Mutating an antibody Fv against a Brevundimonas phospholipase

The target was a Brevundimonas phospholipase, or possibly one domain of it: MAKTIRIAAFGAAMLLAAPAFAQDGATADLVRCRATADDAARLACYDAAVTAFETARAQGEVVVLSRSEVAETQRRSFGFDLNVLNPFNGDDRPVELESLDGTLARARQAGGKWTVVLQDGSTWKQLDNATPYFRTAAGTPVHIRRATLGSYLMTIGGAAPLRVRRENP

The starting design was this antibody Fv: VH: EVQLLESGGGLVQPGGSLRLSCAASGFTFSSYTMAWVRQAPGKGLEWVSLLRVEGGKTYYADSVKGRFTISRDNSKNTLFLQMNRLRVEDTAVYFCVRERKDKDLVFDLWGRGTLVTVSS VL: DIQMTQSPSTLSASVGDRVTMTCRASQTIATFLAWYQQKPGKAPKLLIYQASYLQSGIPSRFSGSGSGTEFTLTISSLQPDDVATYYCQQLAEGITFGLGTKVEIK

Modelled complex:
Amino acid sequence: MAKTIRIAAFGAAMLLAAPAFAQDGATADLVRCRATADDAARLACYDAAVTAFETARAQGEVVVLSRSEVAETQRRSFGFDLNVLNPFNGDDRPVELESLDGTLARARQAGGKWTVVLQDGSTWKQLDNATPYFRTAAGTPVHIRRATLGSYLMTIGGAAPLRVRRENP
Amino acid sequence: EVQLLESGGGLVQPGGSLRLSCAASGFTFSSYTMAWVRQAPGKGLEWVSLLRVEGGKTYYADSVKGRFTISRDNSKNTLFLQMNRLRVEDTAVYFCVRERKDKDLVFDLWGRGTLVTVSS
Amino acid sequence: DIQMTQSPSTLSASVGDRVTMTCRASQTIATFLAWYQQKPGKAPKLLIYQASYLQSGIPSRFSGSGSGTEFTLTISSLQPDDVATYYCQQLAEGITFGLGTKVEIK
Repeated sequence: MAKTIRIAAFGAAMLLAAPAFAQDGATADLVRCRATADDAARLACYDAAVTAFETARAQGEVVVLSRSEVAETQRRSFGFDLNVLNPFNGDDRPVELESLDGTLARARQAGGKWTVVLQDGSTWKQLDNATPYFRTAAGTPVHIRRATLGSYLMTIGGAAPLRVRRENP
Repeated sequence: EVQLLESGGGLVQPGGSLRLSCAASGFTFSSYTMAWVRQAPGKGLEWVSLLRVEGGKTYYADSVKGRFTISRDNSKNTLFLQMNRLRVEDTAVYFCVRERKDKDLVFDLWGRGTLVTVSS
Repeated sequence: DIQMTQSPSTLSASVGDRVTMTCRASQTIATFLAWYQQKPGKAPKLLIYQASYLQSGIPSRFSGSGSGTEFTLTISSLQPDDVATYYCQQLAEGITFGLGTKVEIK
């Protein structure tokens, strides 16, 4: 039961709920907030925009990665089926790497098959019976390309290609 | 004994659908990449689709992409091919096949095939 | 796309003959090639993988050779059981089969 309350307040309209943010501009409202002349109103604008951004992140609607983090994620996932390892699997994800350049850390042969470890720590095992000749010295250039159907071809030091699979470390 | 046995073929009109099944026995089905290869009557072999073990990644020939769906049920040792919006040129014997070694793309086990006929 | 051309399309020979057939790729496929045998009314059977390696259980009269763009399947002494169509398959860029070589006894 509310009794008589007399409030002479102005600016009640400025306390309305923050407008819905545009999808493309998850951060666009932060930039818009800079145009607000009043310091207190600008602070409130920023606080609302940051809260909306953090909510979108928590709900998985926004993923924030630096350029180097994207590149690292692409390298770490290269050689695996992306549905298992890539959290960005969807319509708007960056184009997957078609190839990767690296350098040899070590290579060992057992039973006529190579096991190749690159300087980035990835391990690749030969699946075919190719017998290419190449240098096993650390630092030898290695190129791996995605072939169709989820297979991979590795070339070490310009030698004939090997069909390989990526092993778990 | 190691074998693959296809079923579900038959006569269907253009625009219709069929679902093929392939029962696997005598090997650890869940450990192998599986595929479908077809052969039109009196013609050569054409790869249709492939389903990787890891991650369930699927691949399709351009001629069937968007119309066919490959899937598997490891608890039943069964591979499937759902074929929608069938065309006369899809008429073929469909073979279920097993990849010999992971990612080597060579098929060492073939089923008998099941005939799919698409005609008005 | 890699095109695979097999020749001849049909080959007739006598029992005991040495038989050769070729498979040619439109671009290099290194040794990423397999050979299959298909008898009438049957499924294909793997004969050769990696251009030259004999699949387990295949008679030693079958052999494969070649690399790059030209490959040969040889039957050293043709037997009646070898009447079939032979397909090559490239596996360097996706999967493409040749149109086959039909082998007959004359």

Every structure and outcome here reflects how a predictive model saw the interface, and none was measured in a laboratory. Residues are numbered sequentially along each chain, and the antibody's are marked VH or VL.

At the start, VH W47, Y59 and L105 joined VL I95 around target L149. VL F32 lay against target D128, L153, P161 and R163, while VL Q50 and Y53 met target N129. VL E93 formed a salt bridge with target R145. This served as the first working design, the base for each mutant until one improved on it.

1. VH E54T with VH Y59G was disfavored by the calculation. In CDR-H2, the glutamate had only grazed target D81, but the tyrosine had covered target L149 and G150 and hydrogen-bonded to the latter's backbone. Losing the ring was a plausible cause, though the mutant gave no reliable pose to inspect.

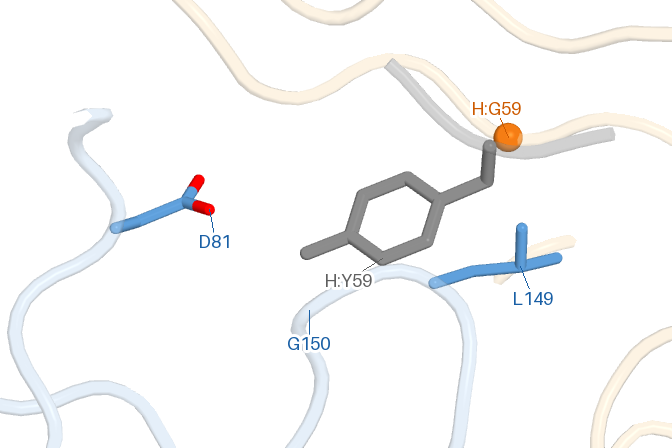
VH Y59G near target D81, L149 and G150, with the old side chain gray, the new one orange and target residues blue. Here and below, any dashes link polar atoms that lie close in one sampled model; the text counts only contacts that most of the models share.

2. The predicted effect of VH K57N, in CDR-H2, was negative. The lysine had rested against target D81, and a shorter, neutral asparagine may have suited that acidic neighbor less well. The mutant could not be placed with confidence.

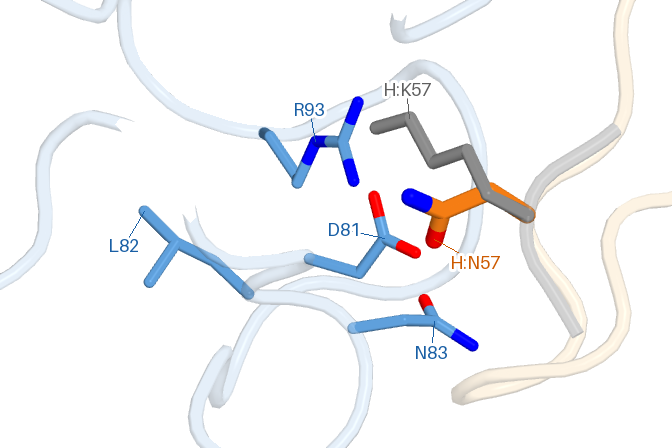
VH K57N with target D81, L82, N83 and R93.

3. Pairing VH L50W in CDR-H2 with VH D104N in CDR-H3 was computed to be unfavorable. The original residues had lightly touched target L149 and R163, respectively. Tryptophan may have crowded the leucine, or removing a negative charge near the arginine may have hurt, but an uncertain pose left both possibilities open.

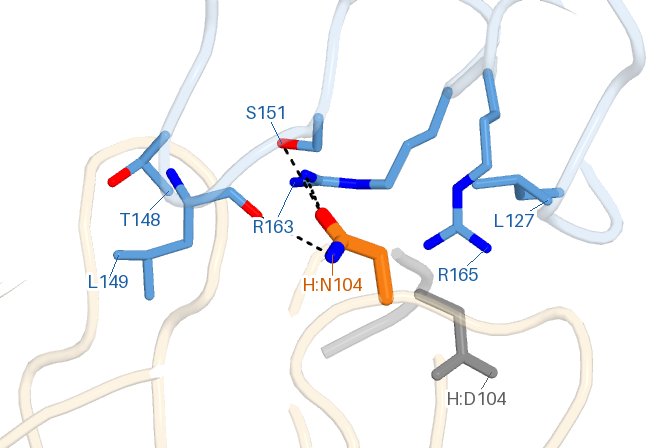
VH D104N with target residues including S151, R163 and R165.

4. VH E54K with VL I95G had a negative predicted effect. The first reversed a CDR-H2 charge at the fringe of target D81, and the second removed a CDR-L3 side chain from target L149. No dependable pose emerged, so lost hydrophobic cover was only a possible explanation.

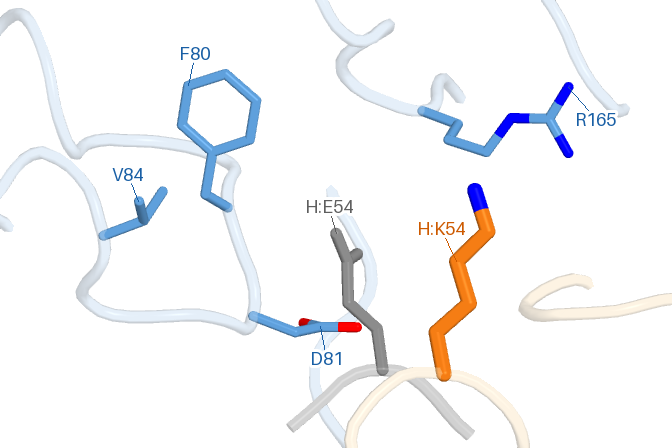
VH E54K with target F80, D81, V84 and R165.

5. VH E54D with VL F32Y was computed to be neutral, and neither was kept. The aspartate stayed peripheral. In CDR-L1, tyrosine preserved most of the ring's packing and hydrogen-bonded to target D128 and the backbone of target R163. However, both it and VL A30 lost their packing against target P161, perhaps cancelling the gain.

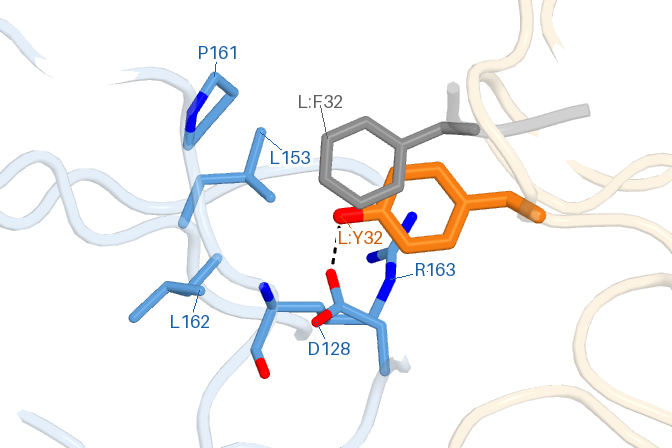
VL F32Y with target D128, L153, P161 and R163.

6. VL A92L was strongly favored by the calculation and entered the working design. This CDR-L3 alanine had scarcely reached target R145, A147, L153 and R163, whereas leucine settled against L153, probably filling spare room with hydrophobic surface. Elsewhere, VL Q50 gained a hydrogen bond to the target backbone at N129, and VH Y59 lost its bond to target G150.

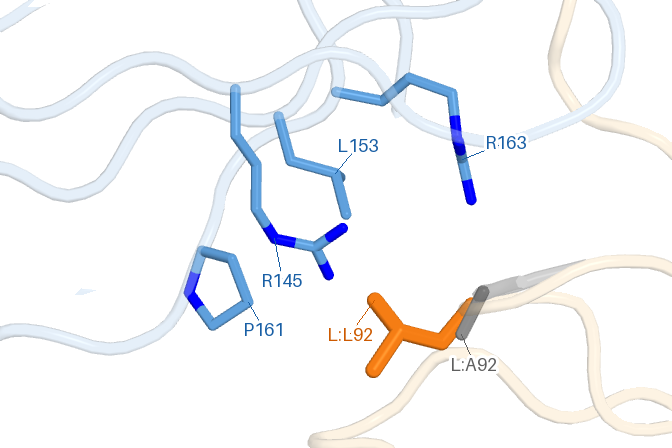
VL A92L with target R145, L153, P161 and R163.

7. The calculation disfavored VH L105P combined with the framework mutation VL Y49V. In CDR-H3, proline leaned on target R163 where leucine had met target L149, while the framework position remained marginal beside target N129. Like charges also drew together, VH K57 with target R146 and VH D104 with target D128, which may have added repulsion.

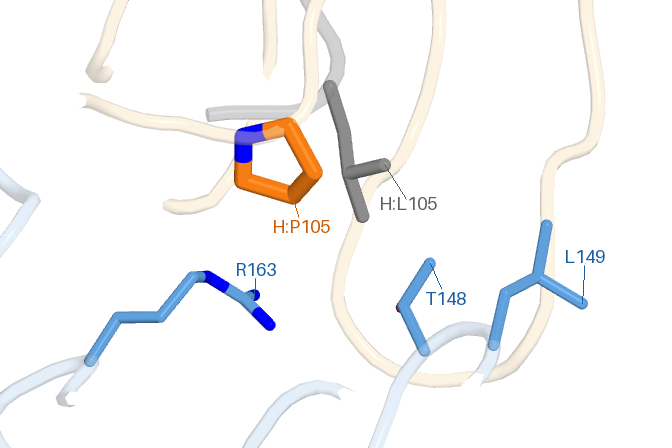
VH L105P with target T148, L149 and R163.

8. For VH K103N with VL A30S, the predicted effect was positive, and both were carried forward. The CDR-H3 lysine had by now only brushed target L127. Asparagine hydrogen-bonded to target N129, and the neighboring VH D102 backbone bonded to target K113. Serine simply kept alanine's contact with target P161, so the new bonds seemed the likelier explanation, although neither mutation was tried alone.

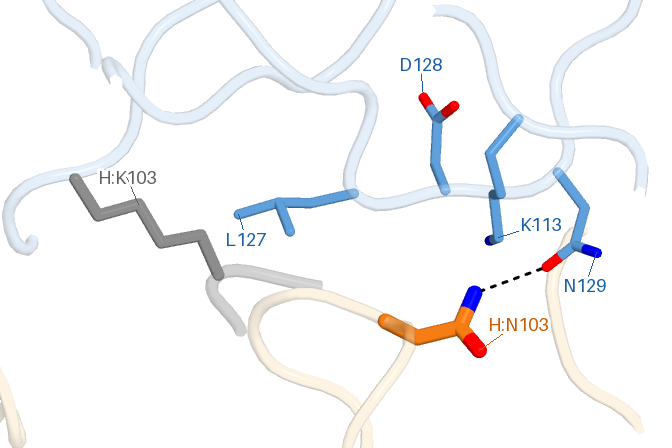
VH K103N with target K113, L127, D128 and N129, the old binder laid onto the new pose.

9. VH Y59M was computed to be unfavorable. In the working design, the tyrosine lay against target L149 and G150 and had regained its hydrogen bond to the G150 backbone. Methionine retained only the L149 contact, suggesting that hydrophobic bulk alone could not replace a broad ring bearing a hydroxyl.

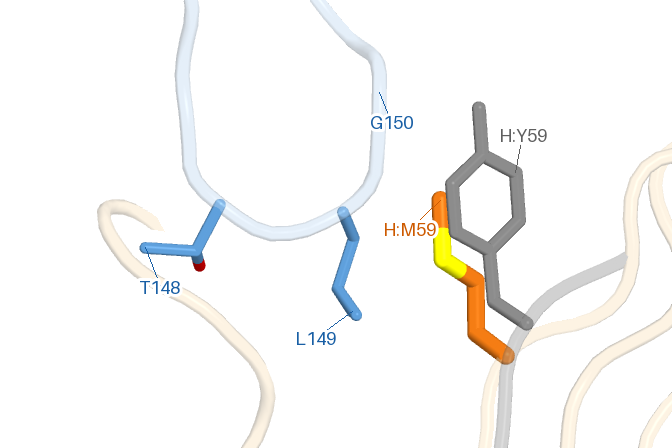
VH Y59M with target T148, L149 and G150.

10. VH G55L together with VL G94R had a strongly negative predicted effect. The CDR-H2 position made no lasting target contact in either form, and the CDR-L3 arginine kept glycine's backbone bond to target T148. Packing was lost between VL E93 and target A147, and between VL Y49 and target N129. These changes hardly explained so large an effect, but either loop may have needed glycine's backbone freedom.

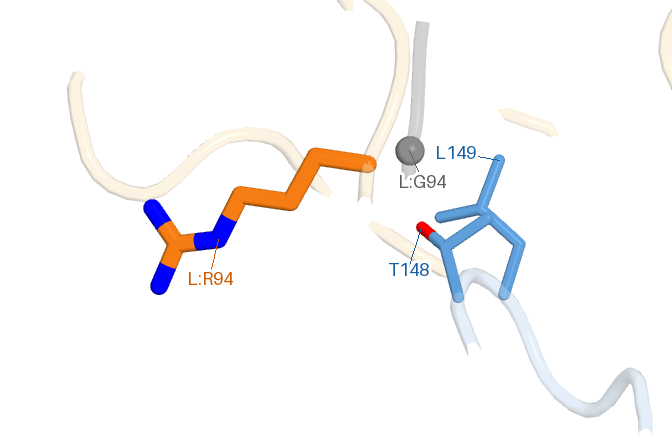
VL G94R with target T148 and L149.

11. The calculation strongly disfavored VL F32L with VL Y53P. Leucine held target D128 and R163 but lost the ring's contacts with target L153 and P161. In CDR-L2, proline gave up tyrosine's packing and hydrogen bond at target N129. The pose shifted, and new contacts, including a salt bridge from VH D102 to target R165, apparently could not compensate.

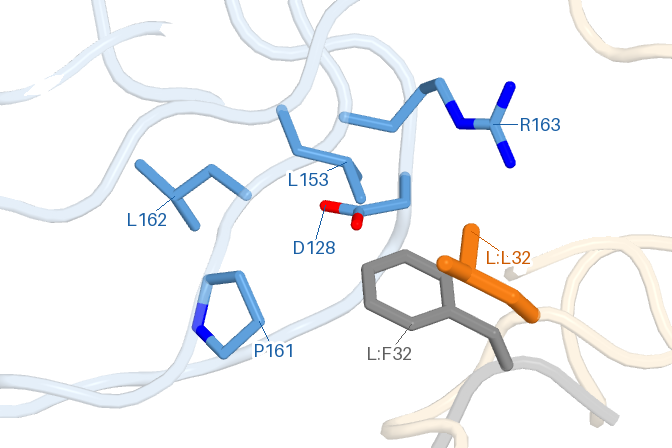
VL F32L with target D128, L153, P161 and R163.

12. VL F32V with VL Q50R was computed to be highly unfavorable. Of the ring's contacts, valine kept only a faint touch on target R163. The CDR-L2 arginine formed a salt bridge with target D128, but the hydrogen bonds from VL Q50 and VH N103 to target N129 disappeared. The new charge pair seemed a poor exchange for that packing and bonding.

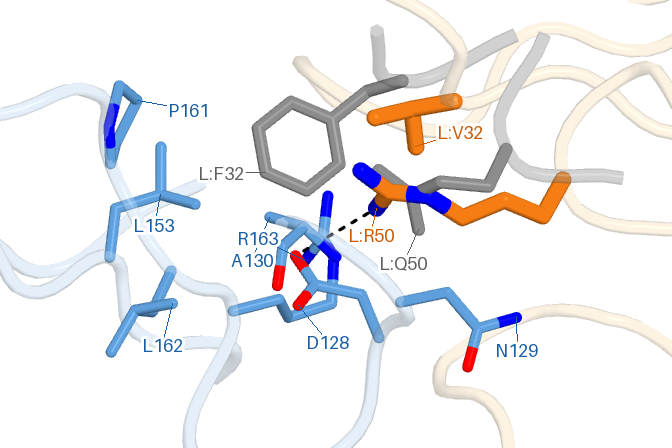
VL Q50R and VL F32V with target residues including D128, N129, L153 and R163.

13. VH G55N with VL L91N was computed to be favorable and became the working design. The VH asparagine just reached target D81, where glycine had made no steady contact, and the VL asparagine in CDR-L3 preserved leucine's backbone bond to target R163. The contacts did not explain the gain or show which mutation supplied it.

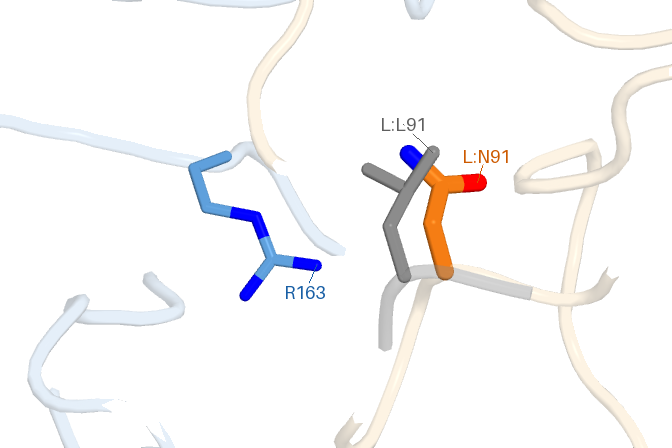
VL L91N with target R163.

14. VH R100G with VH L105R, both in CDR-H3, left the prediction essentially unchanged, and the working design stood. Glycine gave up a glancing contact with target N129, while the new arginine maintained packing against target L149 and bonded to its backbone. Further gains, including a salt bridge from VH R52 to target D81, may have been offset by lost bonds to target K113 and N129.

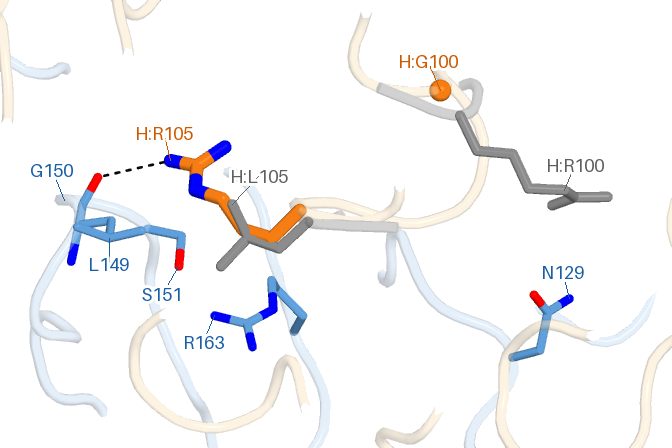
VH L105R and VH R100G with target N129, L149, G150, S151 and R163.

The best design overall, strongly favored over the start by the calculation, carried VH G55N and K103N with VL A30S, L91N and A92L: VH: EVQLLESGGGLVQPGGSLRLSCAASGFTFSSYTMAWVRQAPGKGLEWVSLLRVENGKTYYADSVKGRFTISRDNSKNTLFLQMNRLRVEDTAVYFCVRERKDNDLVFDLWGRGTLVTVSS VL: DIQMTQSPSTLSASVGDRVTMTCRASQTISTFLAWYQQKPGKAPKLLIYQASYLQSGIPSRFSGSGSGTEFTLTISSLQPDDVATYYCQQNLEGITFGLGTKVEIK

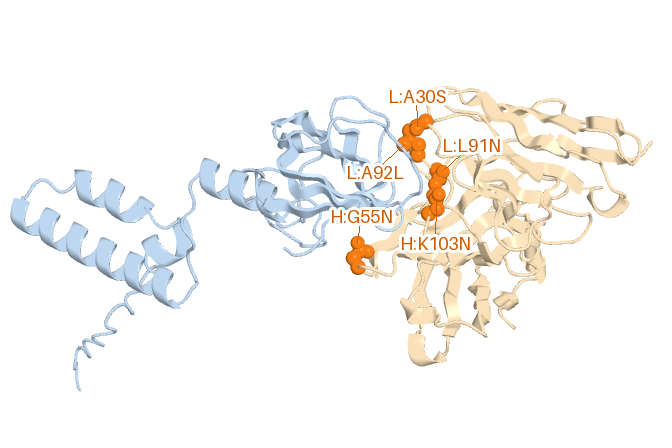
The whole final complex, with the target pale blue, the binder pale orange and side chains that differ from the start as orange spheres.

For this target, the predictions favored hydrophobic cover over two patches. In the confidently modelled final interface, VH W47, Y59 and L105 and VL I95 surrounded target L149, with tyrosine preferred to methionine at VH 59. Target L153 and P161 were best served by leucine at VL 92, the clearest single gain, and apparently by an aromatic ring at VL 32.

Around those patches, the favored design offered neutral amides to target N129 through VH N103 and VL Q50. It paired acidic VL E93, VH D104 and VH E54 with target R145, R163 and R165, respectively. The predictions argued against asparagine at VH 57. Less certainly, because the mutations came in pairs, they also argued against stripping side chains from around target L149, shrinking VL F32, placing proline at contact positions, or putting bulky residues at both VH 55 and VL 94.